# Shaping a minibinder for an ImmA/IrrE metallo-endopeptidase

A glutamate between two histidines, in the HEXXH pattern typical of zinc peptidases, marks this site on the ImmA/IrrE family metallo-endopeptidase from Oenococcus oeni. Around it lie a strand edge, a hydrophobic loop and a helix bearing acidic side chains.

Target sequence: MIPTERIEAKYYKYKFHFVSFPEELYFLHGYINGNDIYINKNDSMELQSLTMIHEVVHAECDDGQDLTDHRPIKTGRAEFFADHIASRDVRRYLA

Starting 65-residue binder: SMVRVRIRTSDGSGWGDIPKEDANDPEVMKKYVKLAKEFLEELLKENGIEDDDETVEIEVVPIEN

Backbone model:
Amino acid sequence: MIPTERIEAKYYKYKFHFVSFPEELYFLHGYINGNDIYINKNDSMELQSLTMIHEVVHAECDDGQDLTDHRPIKTGRAEFFADHIASRDVRRYLA
Amino acid sequence: SMVRVRIRTSDGSGWGDIPKEDANDPEVMKKYVKLAKEFLEELLKENGIEDDDETVEIEVVPIEN
């Protein structure tokens, strides 16, 4: 299985949509609405995989349901935390 | 160089990276907001979610250590 499929299977409670973003919006990597996560399929496989986990971390840490302890989150700290966890965990799928 | 941005909507959020010169150009940022709003509304509509009042903001996010 390719990395994105492995991540999708691990985080099966979310529905991942791999979509083409318009050229003017290639800068967007992902968007989450409820349990629907939209991934920019124009990104590399590595970035798509990172984005999938990144959005899951936000969904679980930002709304009070998560796999880890809650902390008050400011915008910059929330992004740093999500990047940190996603970068750590994505390695399991890219190898 | 690139800077991190958050897209915030009434029902969701997203993230991306844009060139620093774009982040400093209000007309480019205004264009990105308009295009993102149009695309996200169409995307949600295709998934059966209709929301005519979606607000869209793009916020540059300082990434801290």

All structures and outcomes here are computed predictions, plausible but untested by experiment. Each trial makes replacements in the current lead, the best binder so far, beginning with the starting design.

## Trial 1: R4N and N65V

With R4N and N65V, predicted binding is essentially unchanged, and neither is kept. Binder position 4 gives up its salt bridges to target E79 and D83, and position 65 its faint contact with target F80. Binder R6 gains a salt bridge to target E55, which may compensate.

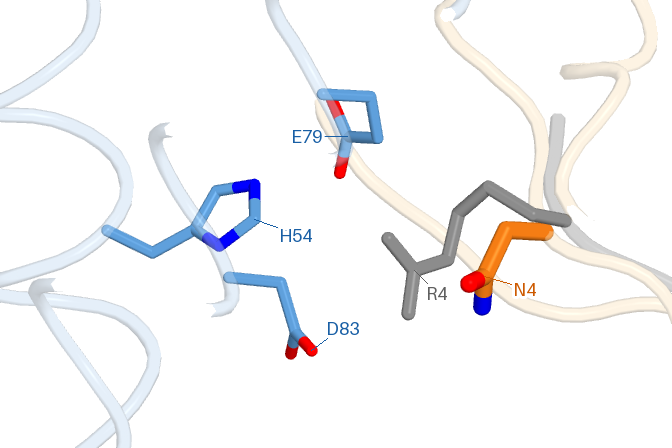
R4N beside target H54, E79 and D83, with the old side chain gray, the new one orange and target residues blue. Each close-up shows one of several predicted models, with close polar atoms joined by dashes; only those that persist from model to model count as bonds in the text.

## Trial 2: D11E and L43F

D11E and L43F are predicted to diminish binding and are dropped. The binder's loop position 11 stays peripheral, and F43 meets target V19 and Y38 as leucine does. Binder N47 loses its hydrogen bond to target D36, but the contacts offer no clear explanation.

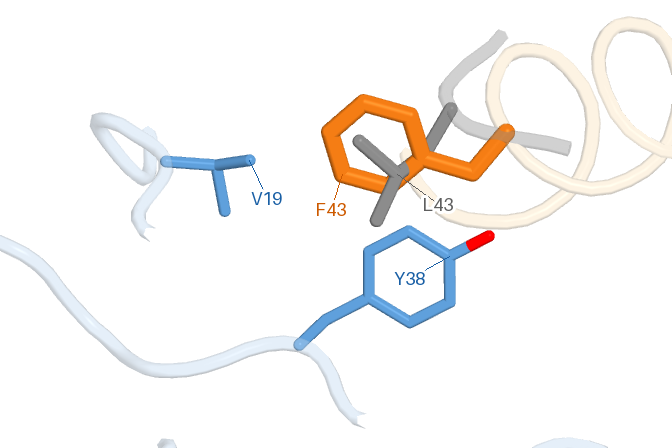
L43F with target V19 and Y38.

## Trial 3: R8P, S13T, W15F and L43A

R8P, S13T, W15F and L43A give what is expected to be a weaker binder, so the current lead stands. Binder T13 and F15 preserve the backbone pairing with the target strand, but positions 8 and 15 lose hydrogen bonds to target T75 and E55, respectively. Binder A43 no longer reaches target V19 and Y38, and binder I7 and L35 lose their hold on the target loop. Thinner hydrophobic contact may be the cost.

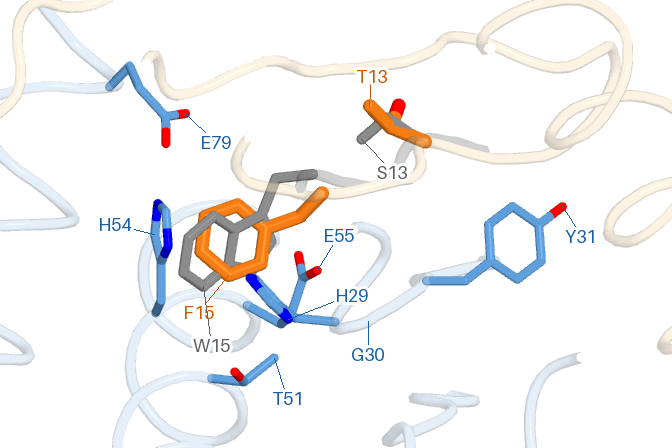
W15F and S13T near target H29, Y31, T51, H54 and E55.

## Trial 4: I18L, A36V, E59V and E64N

I18L, A36V, E59V and E64N leave predicted binding about the same and are not adopted. Binder L18 still meets target F27, and binder V36 sits more snugly against target L25. The replaced glutamates give up only glancing contacts with target T75 and F80.

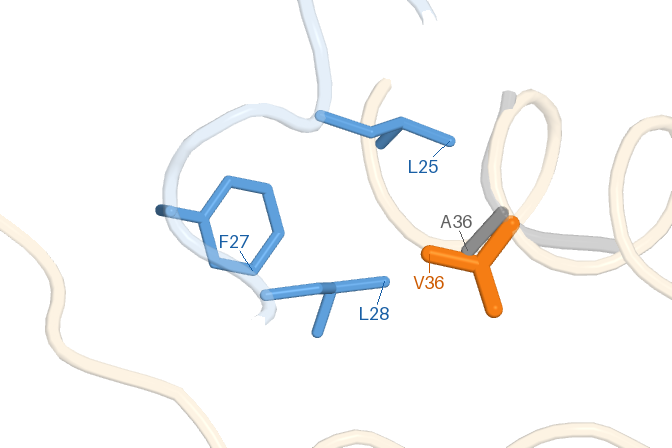
A36V with target L25, F27 and L28.

## Trial 5: W15F and I18L

W15F and I18L are predicted to boost binding, and both enter the current lead. Binder F15 retains backbone hydrogen bonds to target H29 and G30 and nestles among target H29, T51 and H54. Lacking tryptophan's ring NH, it rests against target E55 without a hydrogen bond. Binder L18 stays on target F27, now joined by binder V5. A better nonpolar fit is plausible, though neither replacement is tested alone.

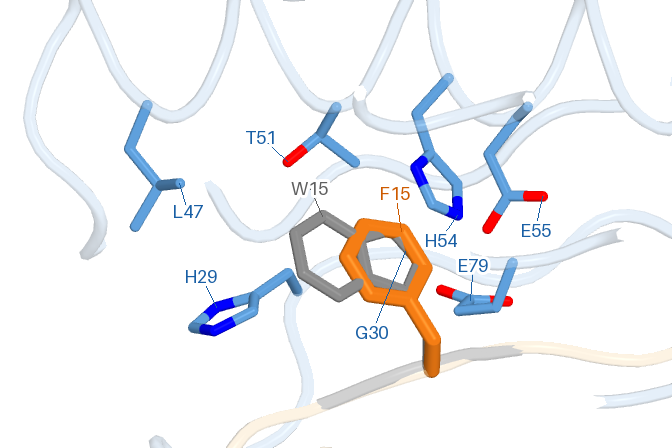
W15F among target H29, G30, T51, H54 and E55.

## Trial 6: T9Q, A36L, N47L and V61T

With T9Q, A36L, N47L and V61T, predicted binding is reduced, and the set is discarded. Binder Q9 hydrogen-bonds to target Y31 but no longer lies against it, while the binder's L47 side chain cannot hydrogen-bond to target D36 and Y38. These losses may outweigh binder L36's closer contact with target L25. Binder T61 keeps valine's partners.

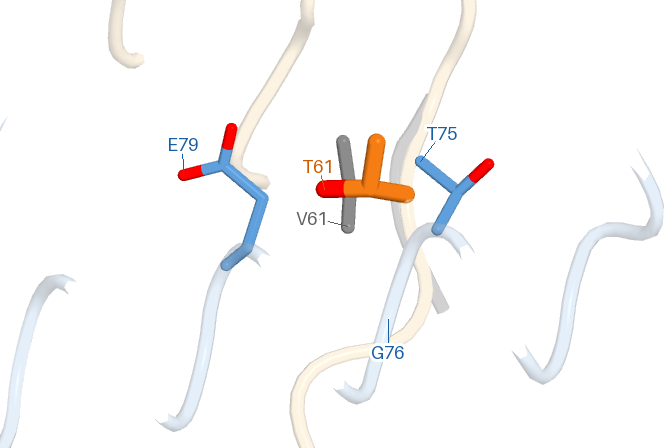
V61T with target T75, G76 and E79.

## Trial 7: S13D, L40Y, I58K and E64V

S13D, L40Y, I58K and E64V are predicted to diminish binding sharply, and none is kept. Binder D13 maintains backbone pairing with target I32, and binder Y40 adds a hydrogen bond to target N33. Neither K58 nor V64 engages the target. Elsewhere, binder R4 loses its salt bridge to target E79, and binder T9 its snug fit against target Y31. New charge or bulk may disturb the binder's seating.

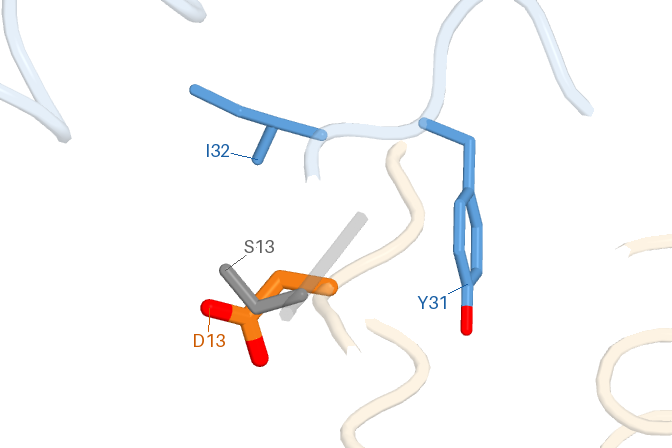
S13D with target Y31 and I32.

## Trial 8: E64L

E64L leaves predicted binding effectively unchanged and is not carried forward. The leucine settles against target G76, R77 and F80, where glutamate has no lasting contact. Extra contact near a chain end evidently need not help.

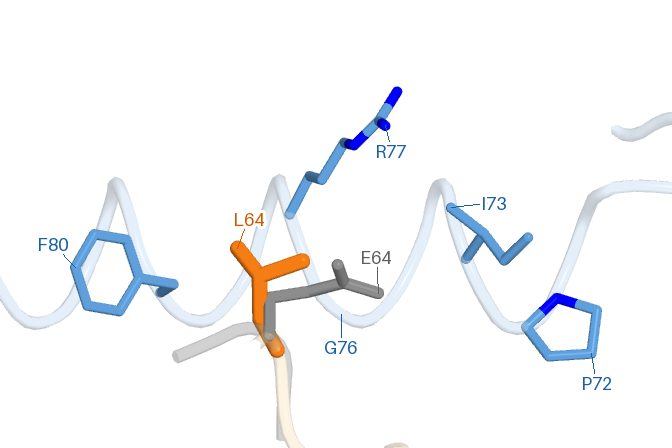
E64L near target G76, R77 and F80.

## Trial 9: D17L

The D17L variant is expected to be a much weaker binder and is dropped. Backbone pairing with target F27 survives, but a hydrogen bond to target H29 becomes simple nonpolar contact. Binder F15 also loses touch with target T51 and E55. Aspartate's bond to the histidine probably helps position this whole stretch of strand.

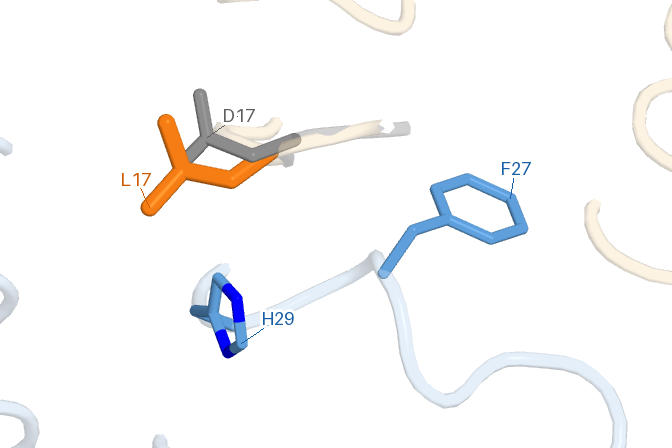
D17L with target F27 and H29.

## Trial 10: R6H, D11H, G16L and E64H

After R6H, D11H, G16L and E64H, predicted binding is greatly reduced, so the current lead stays. Binder H6 offers target E79 a hydrogen bond in place of a salt bridge, and binder L16 puts bulk against target F27 and L28. Lost charge or crowding may be responsible, despite binder H11 bonding to target N33 and binder H64 reaching target F80.

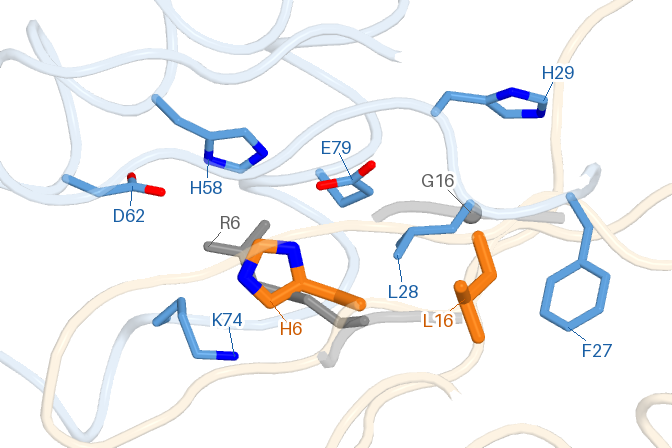
R6H and G16L near target F27, L28, H58 and E79.

## Trial 11: G12S and L18V

G12S and L18V are predicted to diminish binding and are set aside. Binder S12 hydrogen-bonds to target Y31, which glycine only brushes, but binder T9 loses its close fit against that ring. Binder V18 still meets target F27. Serine may displace T9, or valine may fill its space less well.

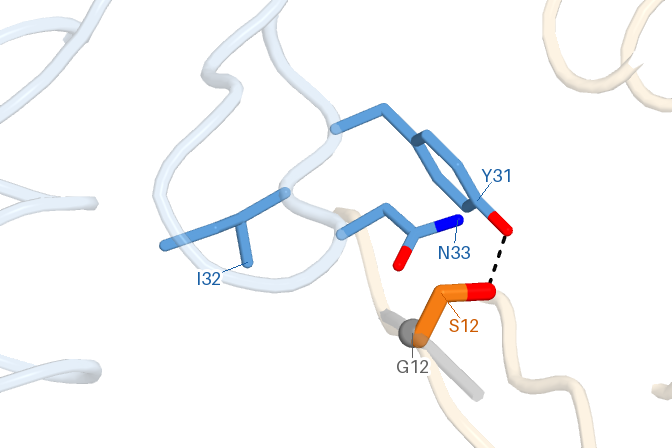
G12S with target Y31, I32 and N33.

## Trial 12: R4L

R4L is predicted to diminish binding greatly and is rejected. Leucine cannot form arginine's salt bridges to target E79 and D83, and binder V5, F15 and V61 also lose contacts. Since R4N is tolerated in trial 1, charge alone seems an incomplete explanation. A greasy side chain may suit this acidic patch less than a polar one.

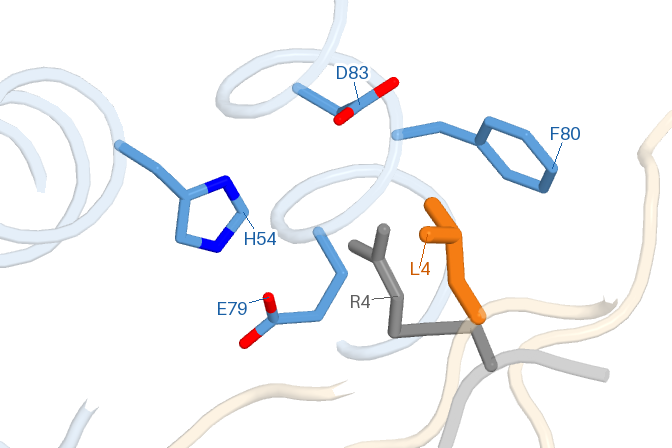
R4L near target H54, E79, F80 and D83.

## Trial 13: T9F, S13F, L40Y and I49R

T9F, S13F, L40Y and I49R yield an expected weaker binder, which is not retained. Binder F13 gains contact with target H58 and L67, while binder position 49 stays marginal. Around target Y31, binder F9 lacks threonine's hydrogen bond and binder Y40 only grazes the ring, losses that may outweigh the gain.

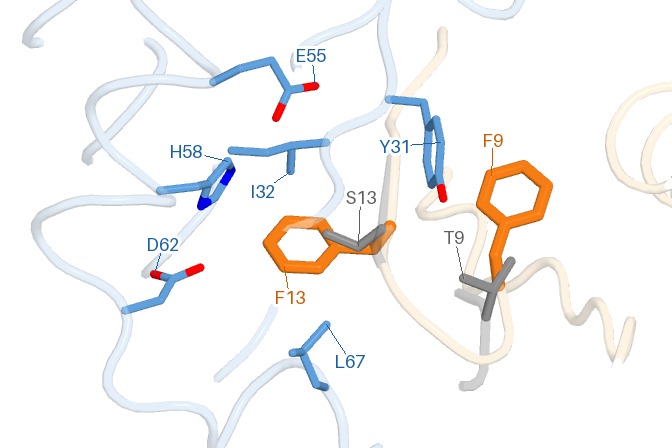
S13F and T9F near target Y31, I32, H58 and L67.

## Trial 14: R4N, R8H, L35V and F39W

With R4N, R8H, L35V and F39W, predicted binding is reduced, and the current lead remains. Binder V35 and W39 keep their partners on the target loop, and binder H8 leans on target L67. Position 4's salt bridges vanish, as in trial 1, but here binder L43 and L44 also lose target V19 and N33, respectively. The resized side chains may shift the binder's helix.

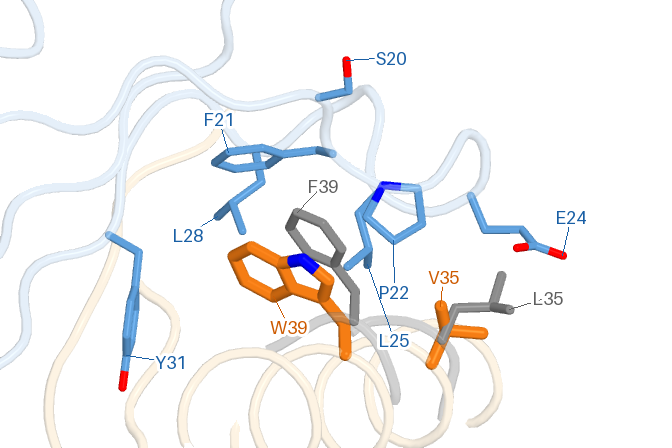
F39W and L35V with target F21, P22, E24 and L25.

## Trial 15: I7R

I7R is expected to make a far weaker binder and is dropped. Isoleucine lies against target L28, whereas arginine merely skims target Y31, and binder T9 loses its close fit there. A long, charged side chain probably suits this hydrophobic spot poorly.

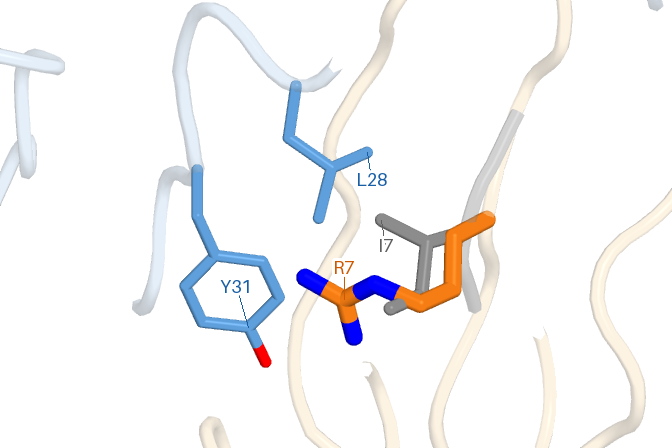
I7R with target L28 and Y31.

## Trial 16: P62R

With P62R, predicted binding is improved, and the replacement joins the current lead. Proline rests on target P72, while arginine only brushes target G76, so its own contacts do not explain the gain. Neighboring binder I63 now meets target F80, suggesting that removing the rigid proline lets the tail settle differently.

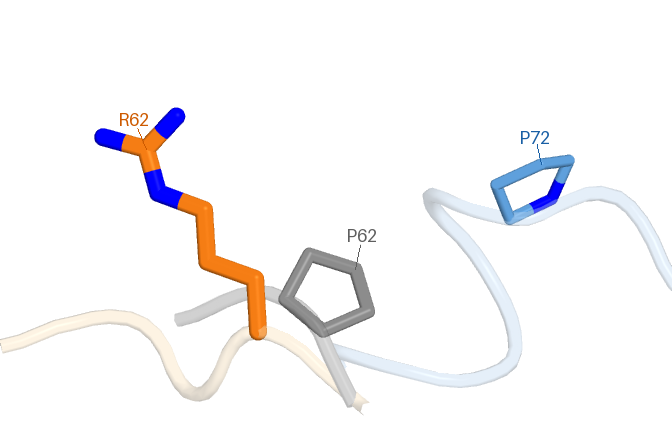
P62R with target P72.

## Trial 17: R6K, S13T, D22E and A36L

R6K, S13T, D22E and A36L are predicted to boost binding, and all are carried forward. Binder K6 preserves the hydrogen bond to target H58 and salt bridge to target E79. The longer binder E22 hydrogen-bonds to target Y26, and binder L36 closes on target L25. Binder T13 stays paired with target I32, while binder D11 and G12 gain backbone hydrogen bonds to target N33 and Y31. Any of these may contribute.

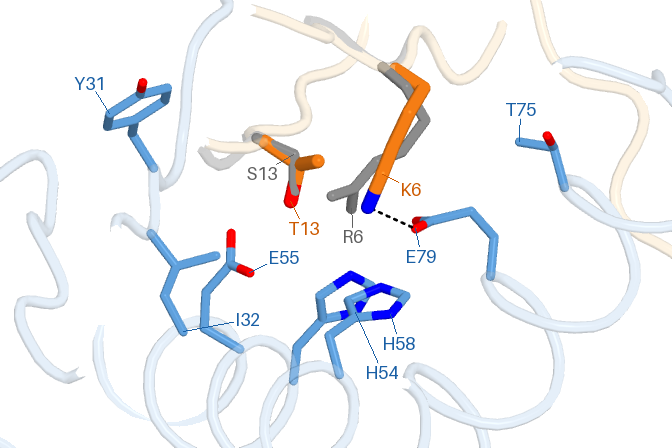
R6K and S13T near target Y31, I32, H58, T75 and E79.

## Trial 18: R8P, T13S, N47A and E59V

R8P, T13S, N47A and E59V leave predicted binding roughly unchanged and are not adopted. Binder S13 still pairs with target I32. Binder P8 loses hydrogen bonds to target L67 and T75, binder A47 those to target D36 and Y38, and binder V59 its contact with target T75. These interactions seem dispensable, or are offset as binder R4 and K6 draw against target E79.

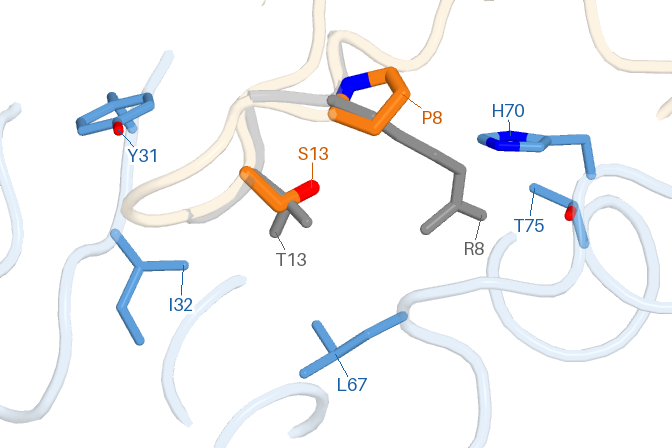
T13S and R8P near target I32, L67, H70 and T75.

## The design with R6K, S13T, W15F, I18L, D22E, A36L and P62R

The best design overall comes from trial 17 and is expected to be a far stronger binder than the start.

Final sequence: SMVRVKIRTSDGTGFGDLPKEEANDPEVMKKYVKLLKEFLEELLKENGIEDDDETVEIEVVRIEN

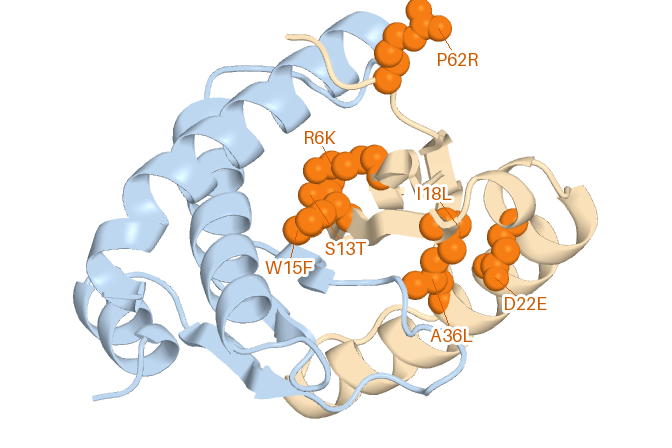
The whole final complex, with the target pale blue, the binder pale orange and side chains that differ from the start as orange spheres.

## What this target wants

The predictions favor a binder strand that pairs through positions 13, 15 and 17 with the target's backbone from F27 to I32. They prefer serine or threonine at 13, phenylalanine at 15 together with leucine at 18, and aspartate at 17 to hydrogen-bond with target H29.

They also favor hydrophobic cover beside that strand: binder I7 on target L28, binder L35, L36 and F39 over the target loop around L25, and binder leucines 40, 43 and 44 across target V19, Y31 and Y38. Binder T9 suits target Y31 by combining close contact with a hydrogen bond. Facing target E79 and D83, the favored binder has arginine at 4 and lysine or arginine at 6. In its tail, arginine is preferred to proline at 62.

The clearest things to avoid, each predicted to diminish binding greatly on its own, are leucine at binder position 4 or 17 and arginine at 7. Extra bulk at 9, 16 or 40 is suspect too, though it is tried only alongside other replacements.